A methionine sits on a strand of SecB, its flexible, greasy side chain in a neighbourhood of charged helices and loops. SecB, a protein-export chaperone from Erwiniaceae, is our target, and the binder is a nanobody, numbered sequentially along its chain. Every structure and outcome here comes from a prediction model, with no binding measured.

The target is: MPFEVIKFLVIDFSLSPTKDTTKSGKDFDMDVSSSMDFNADNGTDFRIKMTLKLHKGGEFLFKATQMAIVRGDKVSVEDVDAAAKDIPVRSILYPYLRAFTLSTLKTAGYNDVIVPVALLDAAK

The starting nanobody is: QVQLVETGGGLVQAGGSLRLSCVASGGTSIIDWVGWFRQAPGKERDFVAGIMWNKNMTYYQDSVKGRFTISRDNAKNTVYLQMNSLKPEDTAVYYCKASWDDPSRGGERQAVWGRGTLVTVSS

Modelled complex:
Amino acid sequence: MPFEVIKFLVIDFSLSPTKDTTKSGKDFDMDVSSSMDFNADNGTDFRIKMTLKLHKGGEFLFKATQMAIVRGDKVSVEDVDAAAKDIPVRSILYPYLRAFTLSTLKTAGYNDVIVPVALLDAAK
Amino acid sequence: QVQLVETGGGLVQAGGSLRLSCVASGGTSIIDWVGWFRQAPGKERDFVAGIMWNKNMTYYQDSVKGRFTISRDNAKNTVYLQMNSLKPEDTAVYYCKASWDDPSRGGERQAVWGRGTLVTVSS
């Protein structure tokens, strides 16, 4: 299914200092999650949000959310699982969110941050 | 064979909360997507929310976004739908659907449905 990216921006972020080292036992934890909203009114648009959370124990908590609107062929509500699976969310959103994260953290004085170039999946 | 059992339905007042569970059994390693659909009396089945089985990605119908949350417990082969701020228009039978690409059939998309669980939201 061909698709077009209509809109693309970071809609929210926060950076807070922290001294919390609990639960990680690590210097560095990253979580990336995504969600899609289906527009039932037109049946062609998915609103995608990707949220990156980055915790460096004893230094900072960072969170950023990026939004995109992707337009494709009209989809019935019962076929949303098949249609949504074909949208390459990670390829579309992650590189830009990674760049935003690195730029923001380095500009804020956190120079020792590593954000992976690609997201690795569990086996699938 | 993959089987799905929904639980957690019931009667609740508007503004209340319920958590639905969908327990998958029987050959579940092939599942790549699980989601919730609902059917109100006299209406067609509608999409509610879904989640990728092995990726951190969720899907929502606009009408439930911000009120409903889908999640997964890998240890229990269970997908949850947390429904908050319930409204009378959320009254429906809620069905769980699991789906996958079947490699033995050229990658044809396959699905199984649960029996459903009734949610009634009174005003």

Could Arg109 to Trp, in the binder's CDR3, give a tighter predicted hold on the target? No, a looser one. The mutation trades a positive charge for a large aromatic ring, but neither version docks convincingly, so contacts cannot explain the loss.

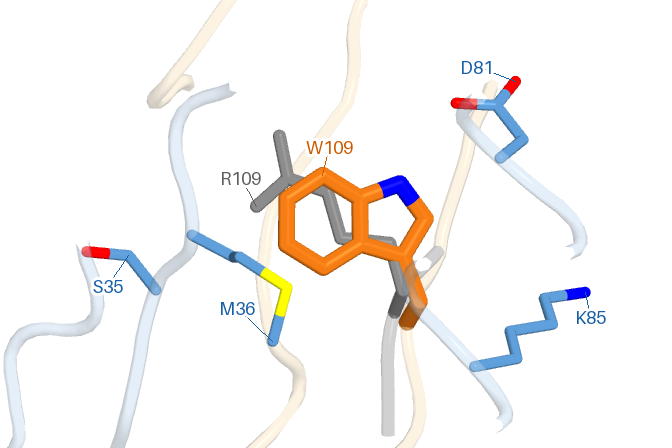
Arg109 to Trp near target Met36, Asp81 and Lys85, with the old side chain gray, the new one orange and target residues blue. Here and below, any dashes link polar atoms that lie close in one sampled model; only those that persist from model to model count as bonds in the text.

True or false: the Asp101 to Ala variant and the running best, still the starting design, are predicted to bind about equally? False; the variant does worse. CDR3 loses a negative charge, though there is no reliable pose to show what it faces.

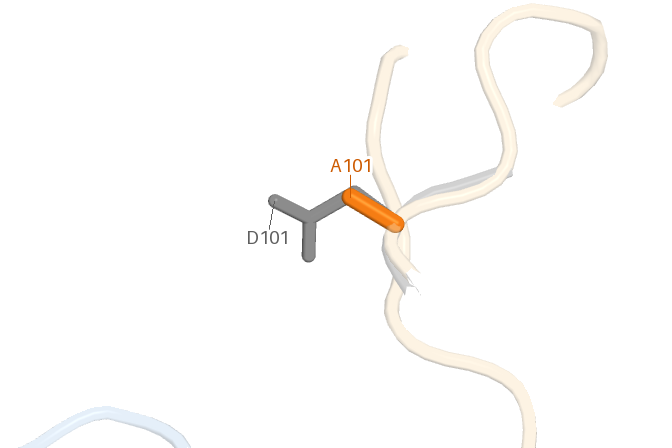
Asp101 to Ala, with no target residue close enough to draw.

Is the Trp33 to Lys variant predicted to improve on the running best? No, it is a step backward. A broad CDR1 ring gives way to a flexible, charged chain, and the binder's placement stays uncertain.

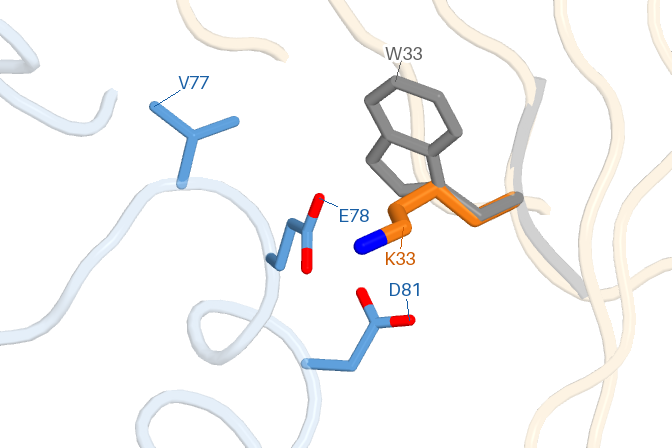
Trp33 to Lys near target Val77, Glu78 and Asp81.

Could you say whether Asp32 to Ala in CDR1, with Tyr59 to Leu in CDR2, favours predicted binding? The pair is neutral. Both side chains become less polar, yet the binder still does not settle on a site.

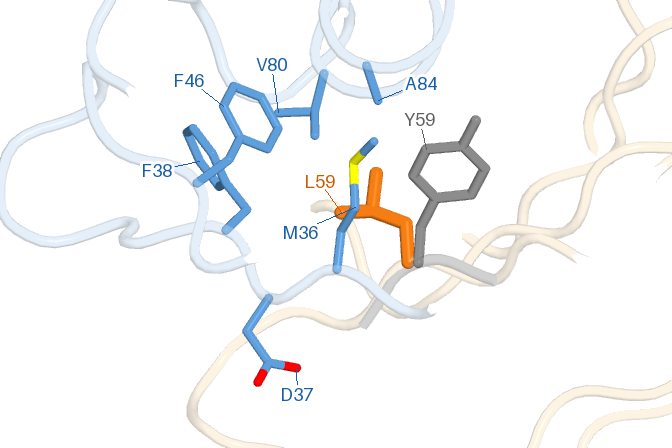
Tyr59 to Leu near target Met36, Phe46 and Val80.

What affinity change is expected from Asn54 to Tyr with Tyr59 to Arg? A decrease. CDR2 gains a ring at one position and swaps a ring for a charge at another; without a dependable pose, neither can be singled out.

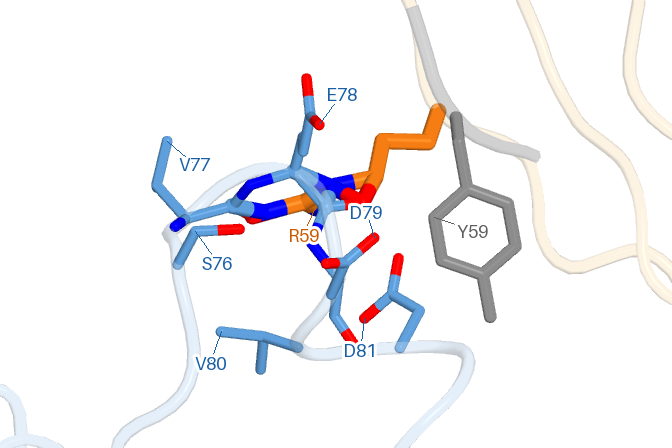
Tyr59 to Arg near target Glu78, Val80 and Asp81.

Could Ser99 to Thr, in CDR3, tighten the modelled hold? No, it loosens it. The mutation adds only a methyl group, and the docking is too uncertain to say why that hurts. The starting design remains the running best.

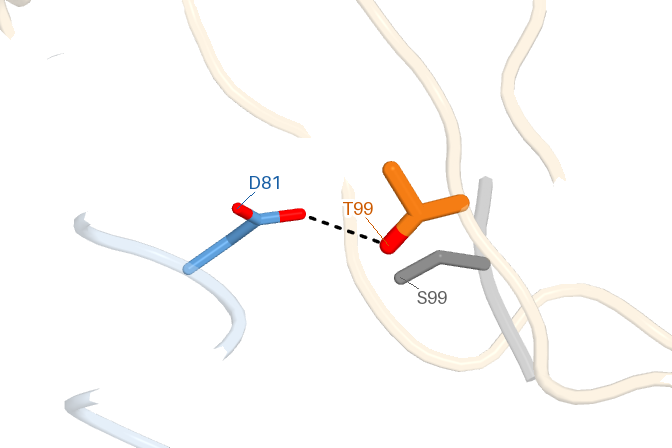
Ser99 to Thr beside target Asp81.

Is it true that Met57 to Glu with Tyr59 to Leu leaves predicted binding about the same? No; the variant binds far better in the model, and a confident pose appears. Glu57 hydrogen-bonds to target Ser34 and lies against Val89. Leu59 nestles among target Met36, Phe38, Phe46 and Val80, a greasy pocket that should suit it, and also touches Asp37. Leucine brought no gain alongside Ala32, so the credit belongs to the present pair. Both mutations enter the running best.

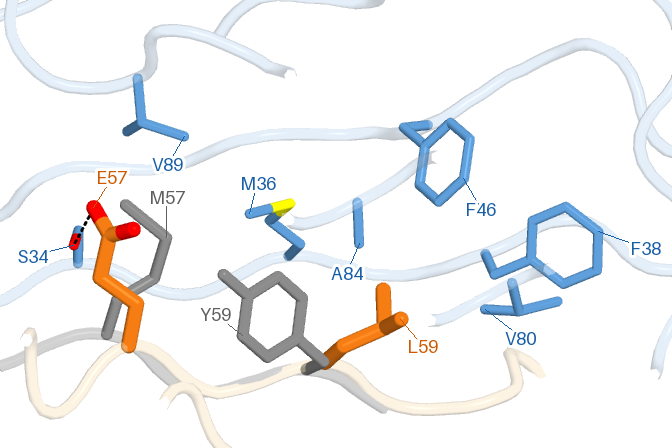
Met57 to Glu and Tyr59 to Leu among target Ser34, Met36, Phe46 and Val89.

Would you expect Ser99 to Leu to improve on this running best? Yes, the model finds an improvement, and the mutation is kept. Serine hydrogen-bonds to target Asp81; leucine gives that up to rest against Asp81, Ala82 and Lys85 on the helix. The binder's Trp33 also shifts from target Asp81 to Met36 and Lys85. Charged side chains have carbon stems, and covering them probably repays the lost bond.

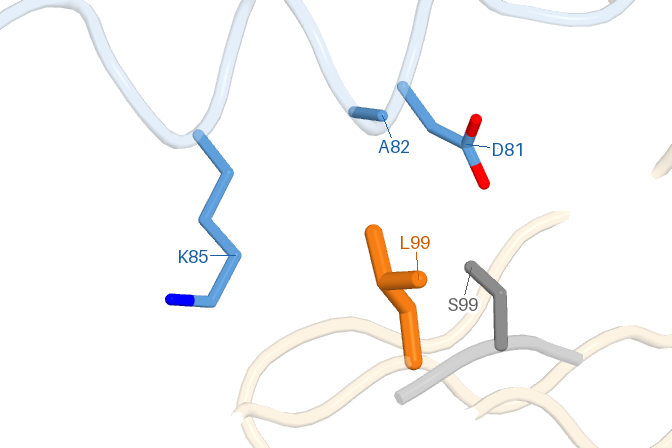
Ser99 to Leu against target Asp81, Ala82 and Lys85.

Is Leu59 to Thr a favourable change for predicted binding? No, it is strongly unfavourable. Leucine now contacts target Met36, Phe46, Val80 and Ala84, whereas with threonine the pose becomes unreliable. A shorter, partly polar side chain probably leaves this pocket underfilled.

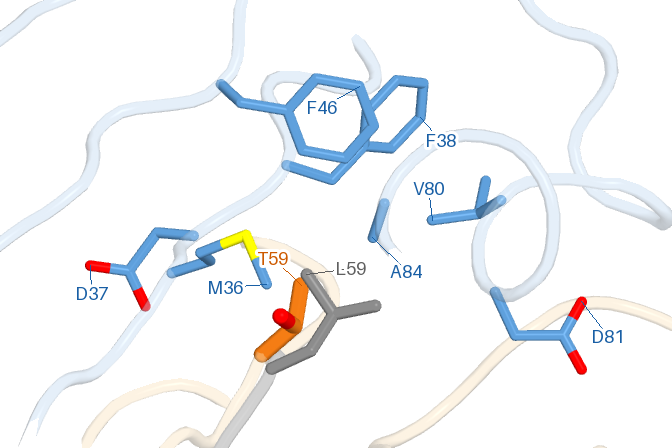
Leu59 to Thr near target Met36, Phe46, Val80 and Ala84.

What does Lys55 to Arg, in CDR2, do to the expected affinity? It increases it, and arginine joins the running best. Lysine lies against target Arg90 despite their like charges. Arginine stays there but also reaches target Asp121 in a salt bridge, which plausibly offsets the repulsion.

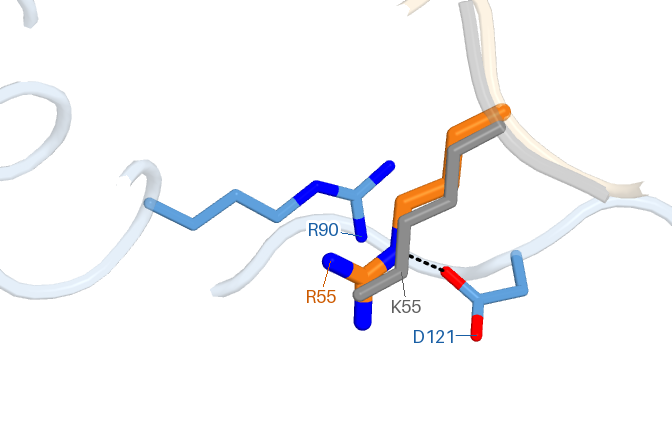
Lys55 to Arg with target Arg90 and Asp121.

Could Leu59 to Tyr give a tighter predicted hold? No, a far looser one. Restoring the original residue costs the binder its well-defined pose, and leucine's contacts with it. Tyrosine is probably too bulky or polar for the pocket; together with threonine, it suggests a need for a medium-sized hydrophobic side chain.

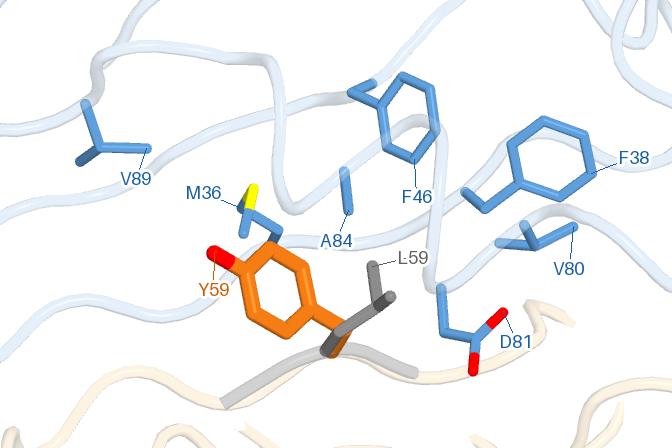
Leu59 to Tyr near target Met36, Phe38, Phe46 and Val80.

True or false: Arg55 to Gln with Thr58 to Asn is predicted to match the running best? False; the variant is far worse and no longer docks convincingly. Glutamine cannot make arginine's salt bridge to target Asp121. Thr58 pairs its backbone with target Ser34 and Met36, and asparagine tends to favour strands less than threonine does. Either mutation could be responsible.

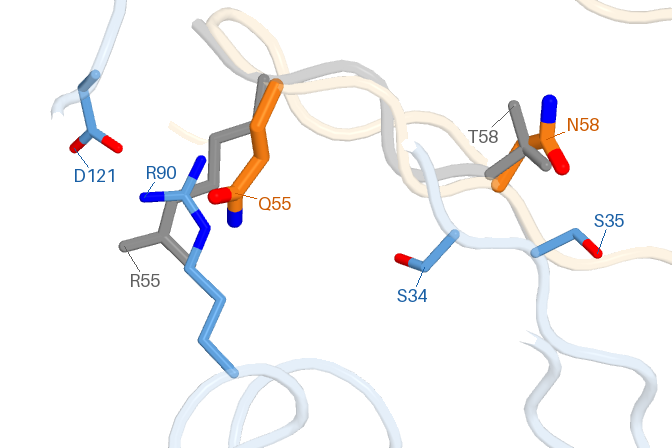
Arg55 to Gln and Thr58 to Asn near target Ser34, Arg90 and Asp121.

Would Asn54 to His with Asp101 to Lys be a predicted improvement? No, a large step backward. His54 keeps a backbone bond to target Ala122 but loses asparagine's hydrogen bond to Asp121 and contact with Lys124. Lys101 pairs with target Asp86 in place of aspartate's bridge to Lys85, and the binder's Trp33 slips off Met36 and Lys85. The new salt bridge apparently cannot cover these combined losses.

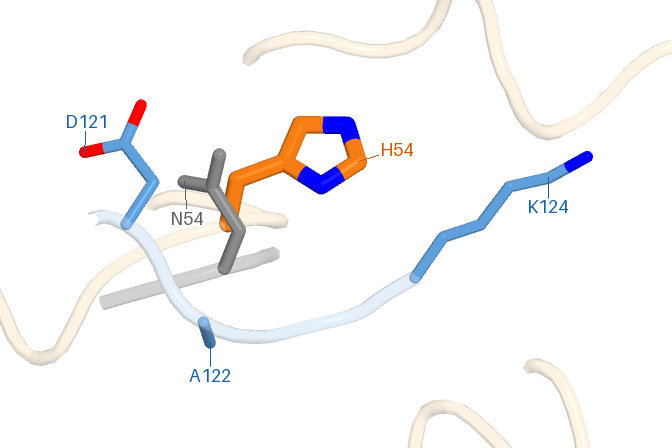
Asn54 to His near target Asp121, Ala122 and Lys124.

Could you say whether Ser29 to Asp with Asn54 to Lys favours modelled binding? It is neither favourable nor harmful, and the running best stands. Ser29, in CDR1, only grazes target Lys124, while aspartate forms a salt bridge with it; the binder's Glu57 gains another with target Arg90. Lys54, like histidine, keeps only the backbone bond to Ala122. Gains and losses may cancel, which hints that the previous step's damage comes more from position 101.

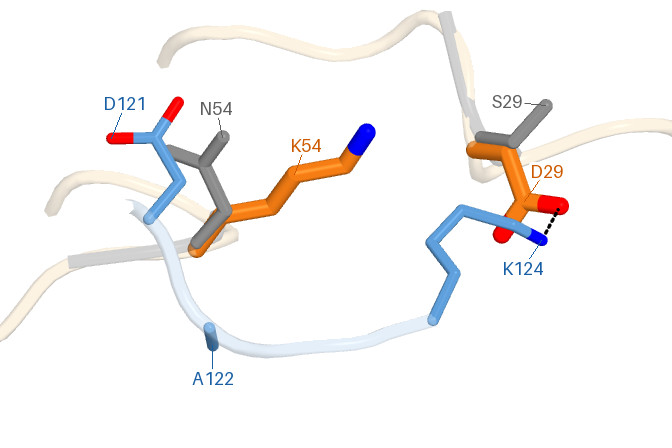
Ser29 to Asp and Asn54 to Lys near target Asp121, Ala122 and Lys124.

What affinity change is expected from Arg55 to Lys with Asp101 to Gln? A large decrease, with no dependable pose left. The mutations undo the salt bridges to target Asp121 and Lys85, respectively. An earlier running best differs from this variant only in having Asp101, and it docks well, so the loss of that aspartate is the likely cause of the collapse.

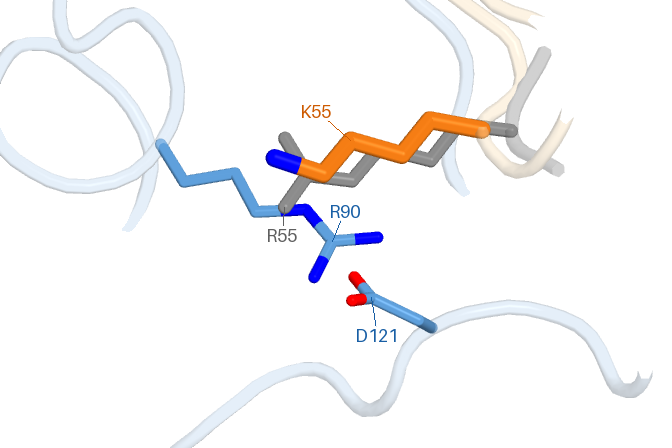
Arg55 to Lys near target Arg90 and Asp121.

The overall best carries Lys55 to Arg, Met57 to Glu, Tyr59 to Leu and Ser99 to Leu. It has a confident interface and is predicted to bind far better than the start.

Its sequence is: QVQLVETGGGLVQAGGSLRLSCVASGGTSIIDWVGWFRQAPGKERDFVAGIMWNRNETLYQDSVKGRFTISRDNAKNTVYLQMNSLKPEDTAVYYCKALWDDPSRGGERQAVWGRGTLVTVSS

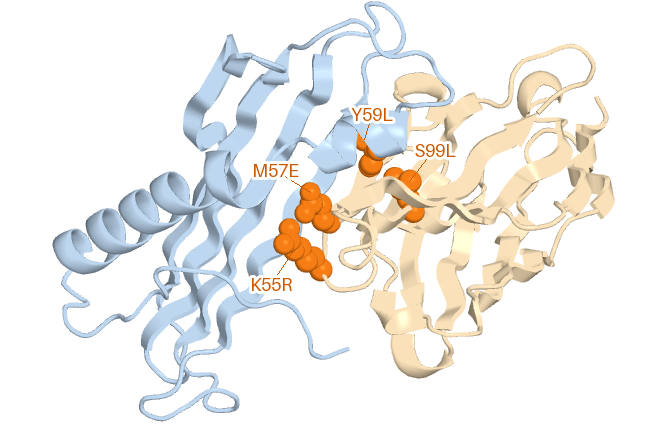
The final complex, with the target pale blue, the binder pale orange and the mutated side chains as orange spheres.

The predictions favour a binder that pairs its backbone, through positions 56, 58 and 60, with the target strand from Ser34 to Phe38. Beside that pairing, they favour leucine at 59 in the pocket of target Met36, Phe46, Val80 and Ala84, accompanied by glutamate at 57. Along the target helix, they favour leucine at 99 and tryptophan at 33 for packing, with aspartate at 101 facing Lys85. At the edge, arginine at 55 reaches target Asp121. They disfavour a small polar or bulky aromatic residue at 59, removing or reversing the charge at 101, and replacing Arg55 and Thr58 together with neutral amides.